# Designing a minibinder for NADH dehydrogenase [ubiquinone] 1 alpha subcomplex assembly factor 3

The target is this assembly factor, from Liliopsida.

Target sequence: MVGGGGGGQRVATMLPYLVKTLRKESIRPSNRTLPSLRRTFSLYDQINLIDTVPEDQLRFQWYGDTGFTVNGVKYEGSLLVVENKLMTWVPKTFSEITPESLSVFKILRPVPEILILGCGRHIQPVSPQLRQFIRSTGMKLEAIDSRNASSTYNILSEEGRPVAAALLPYGVAS

Starting binder: SIETYLELLIEIAEEAVEEGDKDYIEDVRKAIKYFLKNLNKFNPDNPKSDEEIEEIVEEDAKELLEVIEEALQ

Structure prediction before any mutation:
Amino acid sequence: MVGGGGGGQRVATMLPYLVKTLRKESIRPSNRTLPSLRRTFSLYDQINLIDTVPEDQLRFQWYGDTGFTVNGVKYEGSLLVVENKLMTWVPKTFSEITPESLSVFKILRPVPEILILGCGRHIQPVSPQLRQFIRSTGMKLEAIDSRNASSTYNILSEEGRPVAAALLPYGVAS
Amino acid sequence: SIETYLELLIEIAEEAVEEGDKDYIEDVRKAIKYFLKNLNKFNPDNPKSDEEIEEIVEEDAKELLEVIEEALQ
Repeated sequence: MVGGGGGGQRVATMLPYLVKTLRKESIRPSNRTLPSLRRTFSLYDQINLIDTVPEDQLRFQWYGDTGFTVNGVKYEGSLLVVENKLMTWVPKTFSEITPESLSVFKILRPVPEILILGCGRHIQPVSPQLRQFIRSTGMKLEAIDSRNASSTYNILSEEGRPVAAALLPYGVAS
Repeated sequence: SIETYLELLIEIAEEAVEEGDKDYIEDVRKAIKYFLKNLNKFNPDNPKSDEEIEEIVEEDAKELLEVIEEALQ
């Protein structure tokens, strides 16, 4: 390692090596079937423009006991939504939700305005330690059941609010 | 999606090291260590043994972690 300058560039050059190591473990379905409502058939009618959803904007279409349908693709397990990107989330139960499991939110810049925490089937009391961690990120916390979390994410995201989500599947009792 | 998570972490690490904010870099280090510690939970269909994870950390993630730790000095 020569010199200290360009440390960020050296980090970027490591990405292909790490991705190659992990690539064969990734099982990703295509999400090429993202819904598109962009139909401007009535050039004189603005109502259709209001109904148009951007193709890259994530929208929860269904919530289930073991997963979710997002932009036409079914996902199993817990999900994170960060900067309009969908990722696997490690916790499978509410008790497994720890500050470490949300550590990505400490390093986002800019930080989202609101974190929607989907607690599973029922809202759960968020521990003081977890609540303090989320406060330290600068986000406001909205902890609710995962059914309401999915719909709330859609509403806030479609309103243009900088919202993130960490969701357990609806079937998770605790 | 494991690739998406890793790509996000690497992009942020690049920014943090370039800025030189040691508190920020420390938070990034913790997030990366959490990812590596929980690799099997991020990829449950193809779990790695403890020895395989140690090898990945030592062989493939070593330079990344060294750059981060150097930036924290």

All structures and binding outcomes here are computed predictions, with no measurements behind them.

## Helix 1 and the middle of helix 2

The binder's Ile10, in helix 1, packs against the target's Leu15 and Leu18. Is I10V expected to increase affinity?

Result: Yes, an increase is expected, and this variant becomes the running best. The binder shifts, leaving Val10 just grazing the target's Leu37. The smaller side chain may let the helix settle differently, though the contacts do not explain the gain.

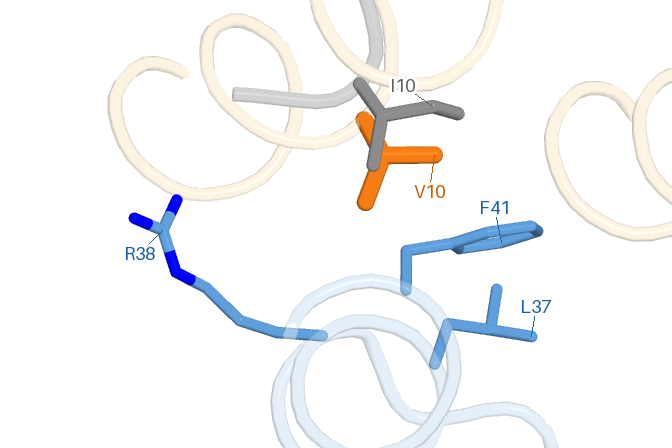
I10V near the target's Leu37, Arg38 and Phe41, with the old side chain gray, the new one orange and target residues blue. These views use one predicted model apiece and draw its polar contacts as dashes; the description keeps to bonds found in a majority of the models.

The binder's Ala31, in helix 2, brushes the target's Ser103 and Ile107; Glu66, in helix 3, has no lasting contact. True or false: A31K+E66Y strengthens binding.

Result: False; predicted binding gets much weaker. Lys31 forms a salt bridge with the target's Glu100 and a hydrogen bond with Ser103, while Tyr66 stays unengaged. However, the binder's Asp27, Tyr34 and Phe42 each lose a contact. Lysine's length may displace helix 2, but the swaps' effects cannot be separated.

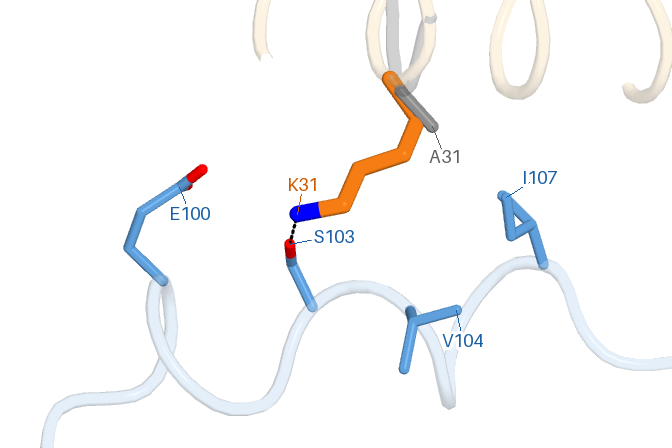
A31K beside the target's Glu100, Ser103, Val104 and Ile107.

The binder's Leu8, in helix 1, rests on the target's Val82, Met87 and Leu108. Does L8Q weaken binding?

Result: Yes, the predicted loss is large. Gln8 finds no stable partner, and the binder docks differently. A polar amide is probably a poor substitute for leucine on this hydrophobic patch.

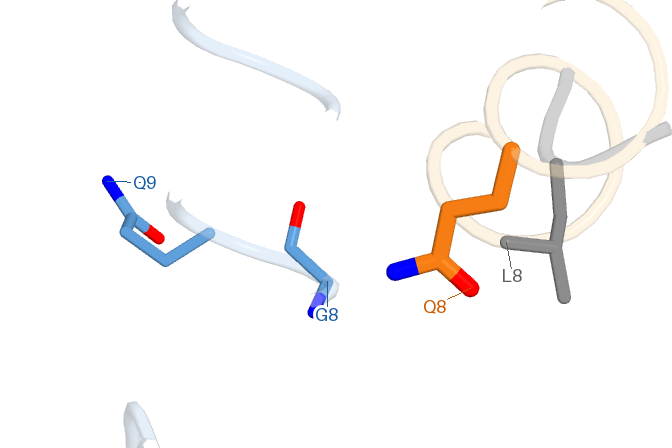
L8Q with the target's Gly8 and Gln9.

## The ends of helices 1 and 2

The binder's Phe42, late in helix 2, packs against the target's Val90; Val17 and Glu59 have no regular partners. Is V17R+F42Y+E59K expected to increase affinity?

Result: No; a large decrease is expected. Arg17 reaches the target's Ser26, Tyr42 touches Thr88 as well as Val90, and Lys59 remains free. These contacts neither explain the loss nor single out a swap.

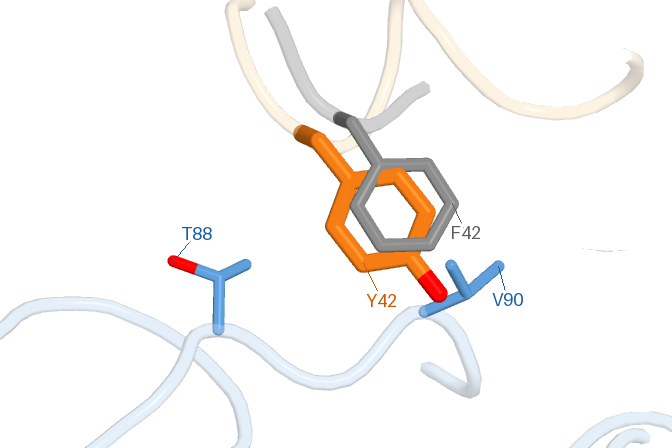
F42Y beside the target's Thr88 and Val90.

The binder's Leu6 lies against the target's Phe41. Its Tyr24, early in helix 2, packs on the target's Ile107 and Arg109 and hydrogen-bonds to the Ile107 backbone. True or false: L6F+Y24W strengthens binding.

Result: True, predicted binding improves, and both swaps enter the running best. Phe6 only skims the target's Tyr44, while Trp24 keeps tyrosine's contacts, including the hydrogen bond. The binder's Glu11 also moves away from the target's like-charged Glu83. A broader ring or reduced repulsion could help, but neither swap can claim the credit alone.

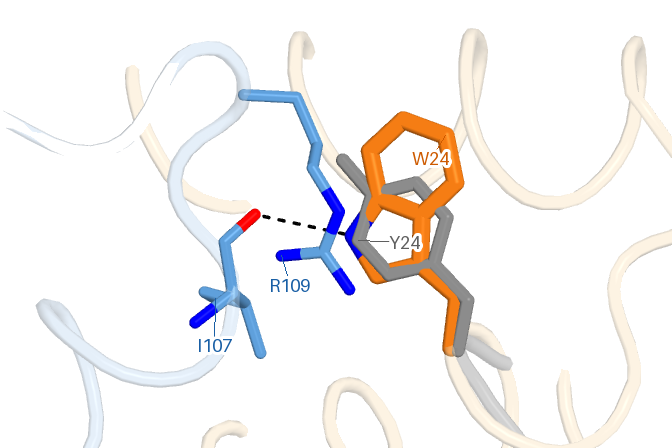
Y24W against the target's Ile107 and Arg109.

Along helix 1, the binder's Glu7 touches the target's Tyr44, hydrogen-bonds to Asn48 and sits near the like-charged Asp45. Glu14 packs on the target's Leu37 and Arg38, bonding to the latter's backbone, and Glu18 touches Leu34 and forms a salt bridge with Arg38. Does E7K+E14R+E18P weaken binding?

Result: Yes, it is predicted to do so severely. Lys7 barely reaches the target's Gln46, and Arg14 and Pro18 lose hold. Removing negative charge near Arg38 may hurt, and proline, lacking a backbone NH, may disturb the helix.

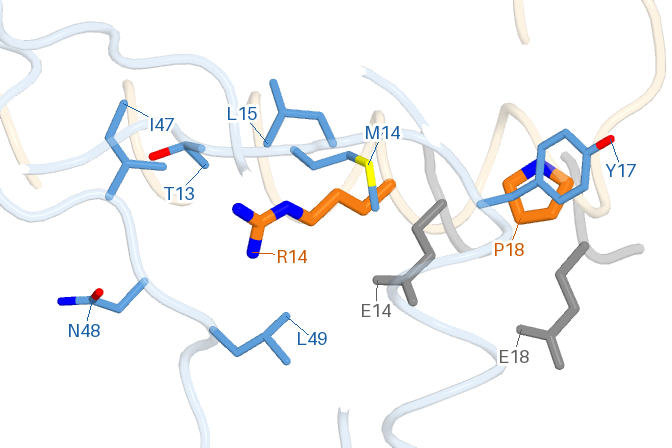
E14R and E18P, shown with target residues including Thr13, Met14, Leu15 and Tyr17.

## Around the target's Ile107, Arg38 and Met87

The binder's Ala31 still lightly touches the target's Ser103 and Ile107. Is A31E expected to increase affinity?

Result: No; a decrease is expected. Glu31 hydrogen-bonds to the target's Ser103 and the Val104 backbone. Yet, as in the lysine variant, the binder's Asp27 leaves the target's Lys106, and its Tyr34 leaves Ser101. The same losses with opposite charges suggest that size is the problem.

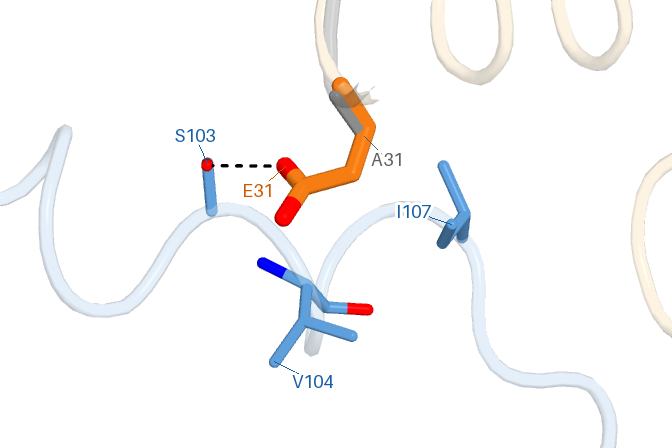
A31E beside the target's Ser103, Val104 and Ile107.

The binder's Glu15, in helix 1, only grazes the target's Arg38. True or false: E15Y strengthens binding.

Result: False; predicted binding is essentially unchanged, and Glu15 stays. Tyr15 makes no lasting contact, so the swap apparently gives up little and adds little.

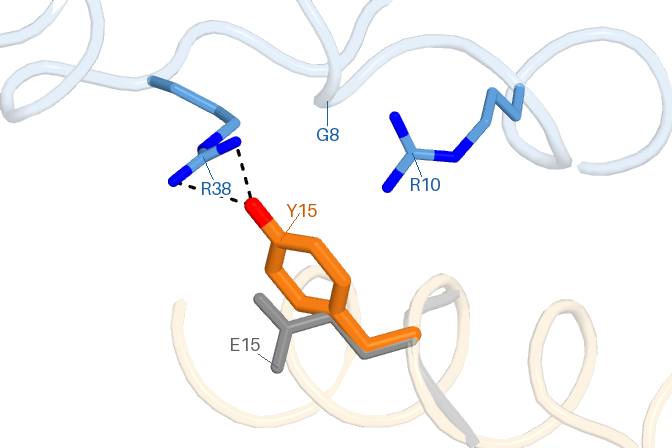
E15Y with the target's Gly8, Arg10 and Arg38.

The binder's Leu8 now packs on the target's Val82 and Met87. Does L8F weaken binding?

Result: Yes, it is predicted to. Phe8 keeps both partners and adds the target's Glu83, Val104 and Leu108, while the binder shifts. Touching more need not mean fitting better: the rigid ring may be too bulky here.

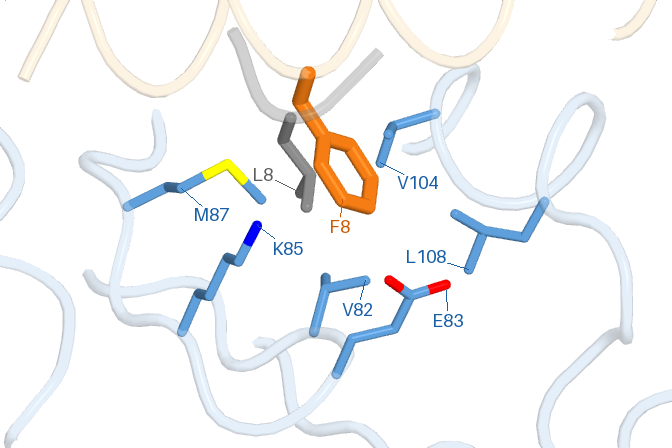
L8F among the target's Val82, Glu83, Lys85, Met87, Val104 and Leu108.

The binder's Val10 now rests on the target's Phe41, and its Lys41, in helix 2, on Val90. Is V10Y+K41F expected to increase affinity?

Result: No; a steep drop is expected. Both rings keep the old partners, with Tyr10 adding the target's Leu34 and Phe41 adding Trp89. But the binder's Leu8 comes off the target's Met87. Either ring might be pushing the binder out of a better position.

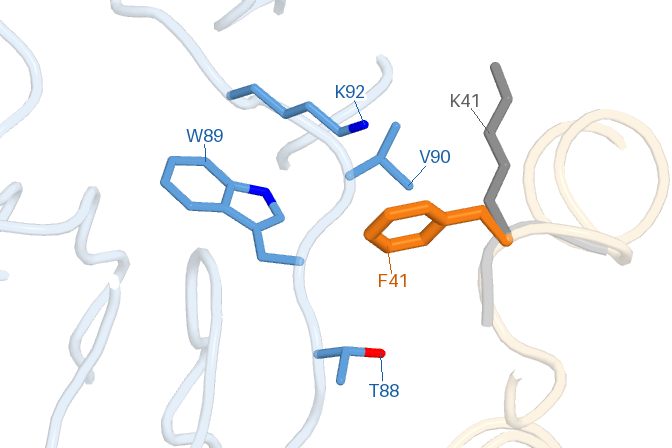
K41F beside the target's Thr88, Trp89, Val90 and Lys92.

The binder's Leu8 sits on the target's Val82 and Met87, and its Val28, in helix 2, on Ile107. True or false: L8Y+V28A strengthens binding.

Result: False; modelled binding gets far weaker, and the binder adopts a different pose. Tyr8 touches the same residues as Phe8 and hydrogen-bonds to the target's Glu83, while Ala28 scarcely reaches Ile107. Crowding at position 8 would fit the L8F outcome, and thinner packing at 28 may add to it.

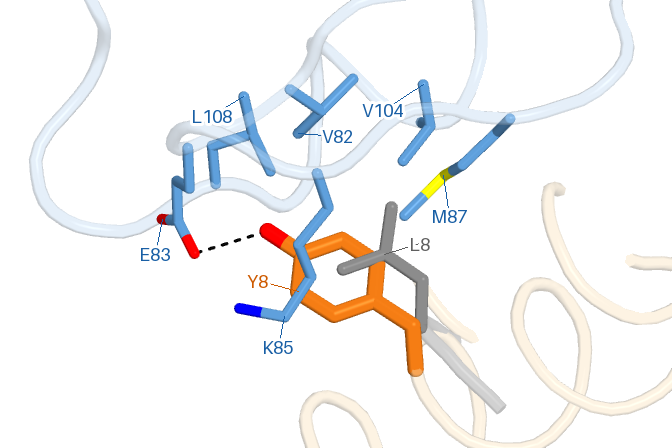
L8Y among the target's Val82, Glu83, Lys85, Met87, Val104 and Leu108.

## Helix 3 and neighboring helix 1

The binder's Glu63, in helix 3, lies against the target's Val19. Does E63Y weaken binding?

Result: No, predicted binding looks unaffected, and the running best stands. Tyr63 has no consistent partner, while the binder's Glu3 picks up the target's Tyr44. The Val19 contact seems dispensable.

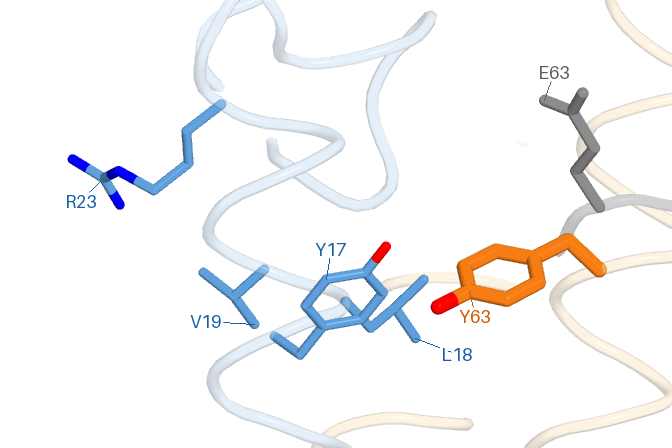
E63Y with the target's Tyr17, Leu18, Val19 and Arg23.

The binder's Glu14 engages the target's Leu37 and Arg38. In helix 3, Ile53 has no steady contact, and Ile56 packs on the target's Ala12, Leu15 and Pro16. Is E14Q+I53K+I56E expected to increase affinity?

Result: No; no real change is expected, and the swaps are not kept. Gln14 just brushes the target's Leu18, while Lys53 and Glu56 are unengaged. Unless the effects cancel, neither Glu14's charge nor Ile56's packing is essential.

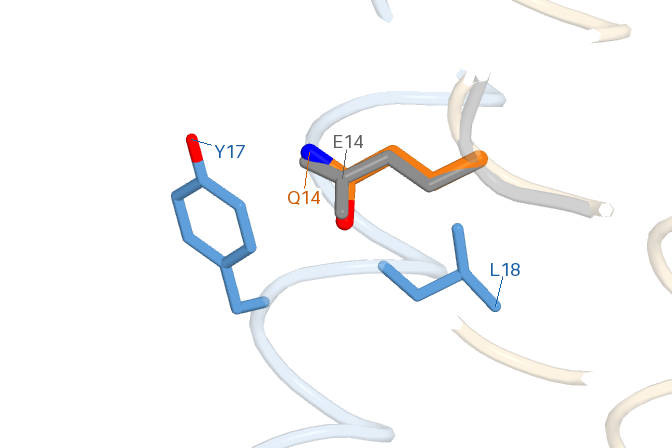
E14Q near the target's Tyr17 and Leu18.

## The target's Ile107 and the strand holding Met87

The binder's Trp24 packs on the target's Ile107 and Arg109 and hydrogen-bonds to the Ile107 backbone. True or false: W24F strengthens binding.

Result: False; predicted binding gets weaker. Phe24 keeps the packing but loses the hydrogen bond, and the binder's Glu11 again nears the target's Glu83. Tyrosine and tryptophan both carry a side-chain donor that phenylalanine lacks, which likely accounts for the loss.

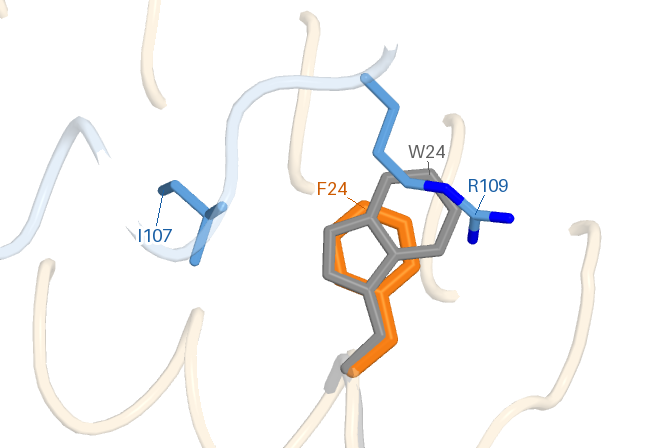
W24F against the target's Ile107 and Arg109.

The binder's Thr4, in helix 1, touches the target's Met87, and its Phe42 touches Val90; Asn46, in a loop, has no stable partner. Does T4I+F42M+N46D weaken binding?

Result: No, it is predicted to strengthen it, and all three swaps are kept. Ile4 covers the target's Lys85 and Met87, Met42 covers Thr88 and Val90, and Asp46 stays free. The binder's Ala31 also settles onto the target's Ser103 and Ile107. Better hydrophobic packing is plausible, though Tyr42 reached Thr88 too in a variant that fared badly, and no swap is isolated.

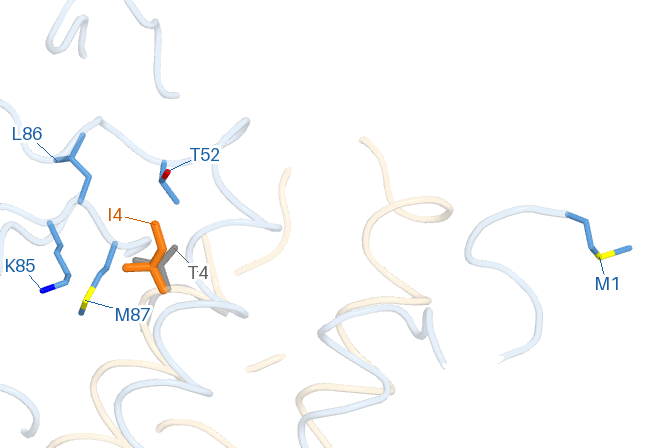
T4I with target residues including Lys85, Leu86 and Met87.

## What the target wants

The best design overall carries T4I+L6F+I10V+Y24W+F42M+N46D. It is predicted to bind far better than the start, with a confidently modelled interface.

Final binder: SIEIYFELLVEIAEEAVEEGDKDWIEDVRKAIKYFLKNLNKMNPDDPKSDEEIEEIVEEDAKELLEVIEEALQ

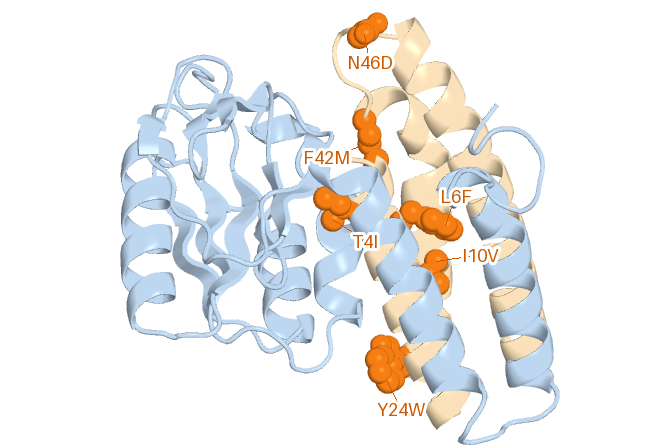
The final complex, with the target pale blue, the binder pale orange and the changed side chains as orange spheres.

The predictions favor moderately sized hydrophobic residues on helix 1: Ile4 and Leu8, alongside Tyr5, cover the target's Met87, and Val10 meets its Phe41. On helix 2, they favor an aromatic hydrogen-bond donor at 24 for the target's Ile107 backbone and a small residue at 31. Val28 packs on that same Ile107, and Lys41 and Met42 on the target's Val90. Support for Ile4, Val28, Lys41 and Met42 comes only from combined swaps. Binder positions 15 and 63 look tolerant, and possibly 14, 53 and 56.

The predictions argue against glutamine or aromatic rings at binder position 8, long charged side chains at 31, phenylalanine at 24, and replacing helix 1's Glu7, Glu14 and Glu18 together with basic residues and proline. A new contact appears to be worth little if it unseats those already in place.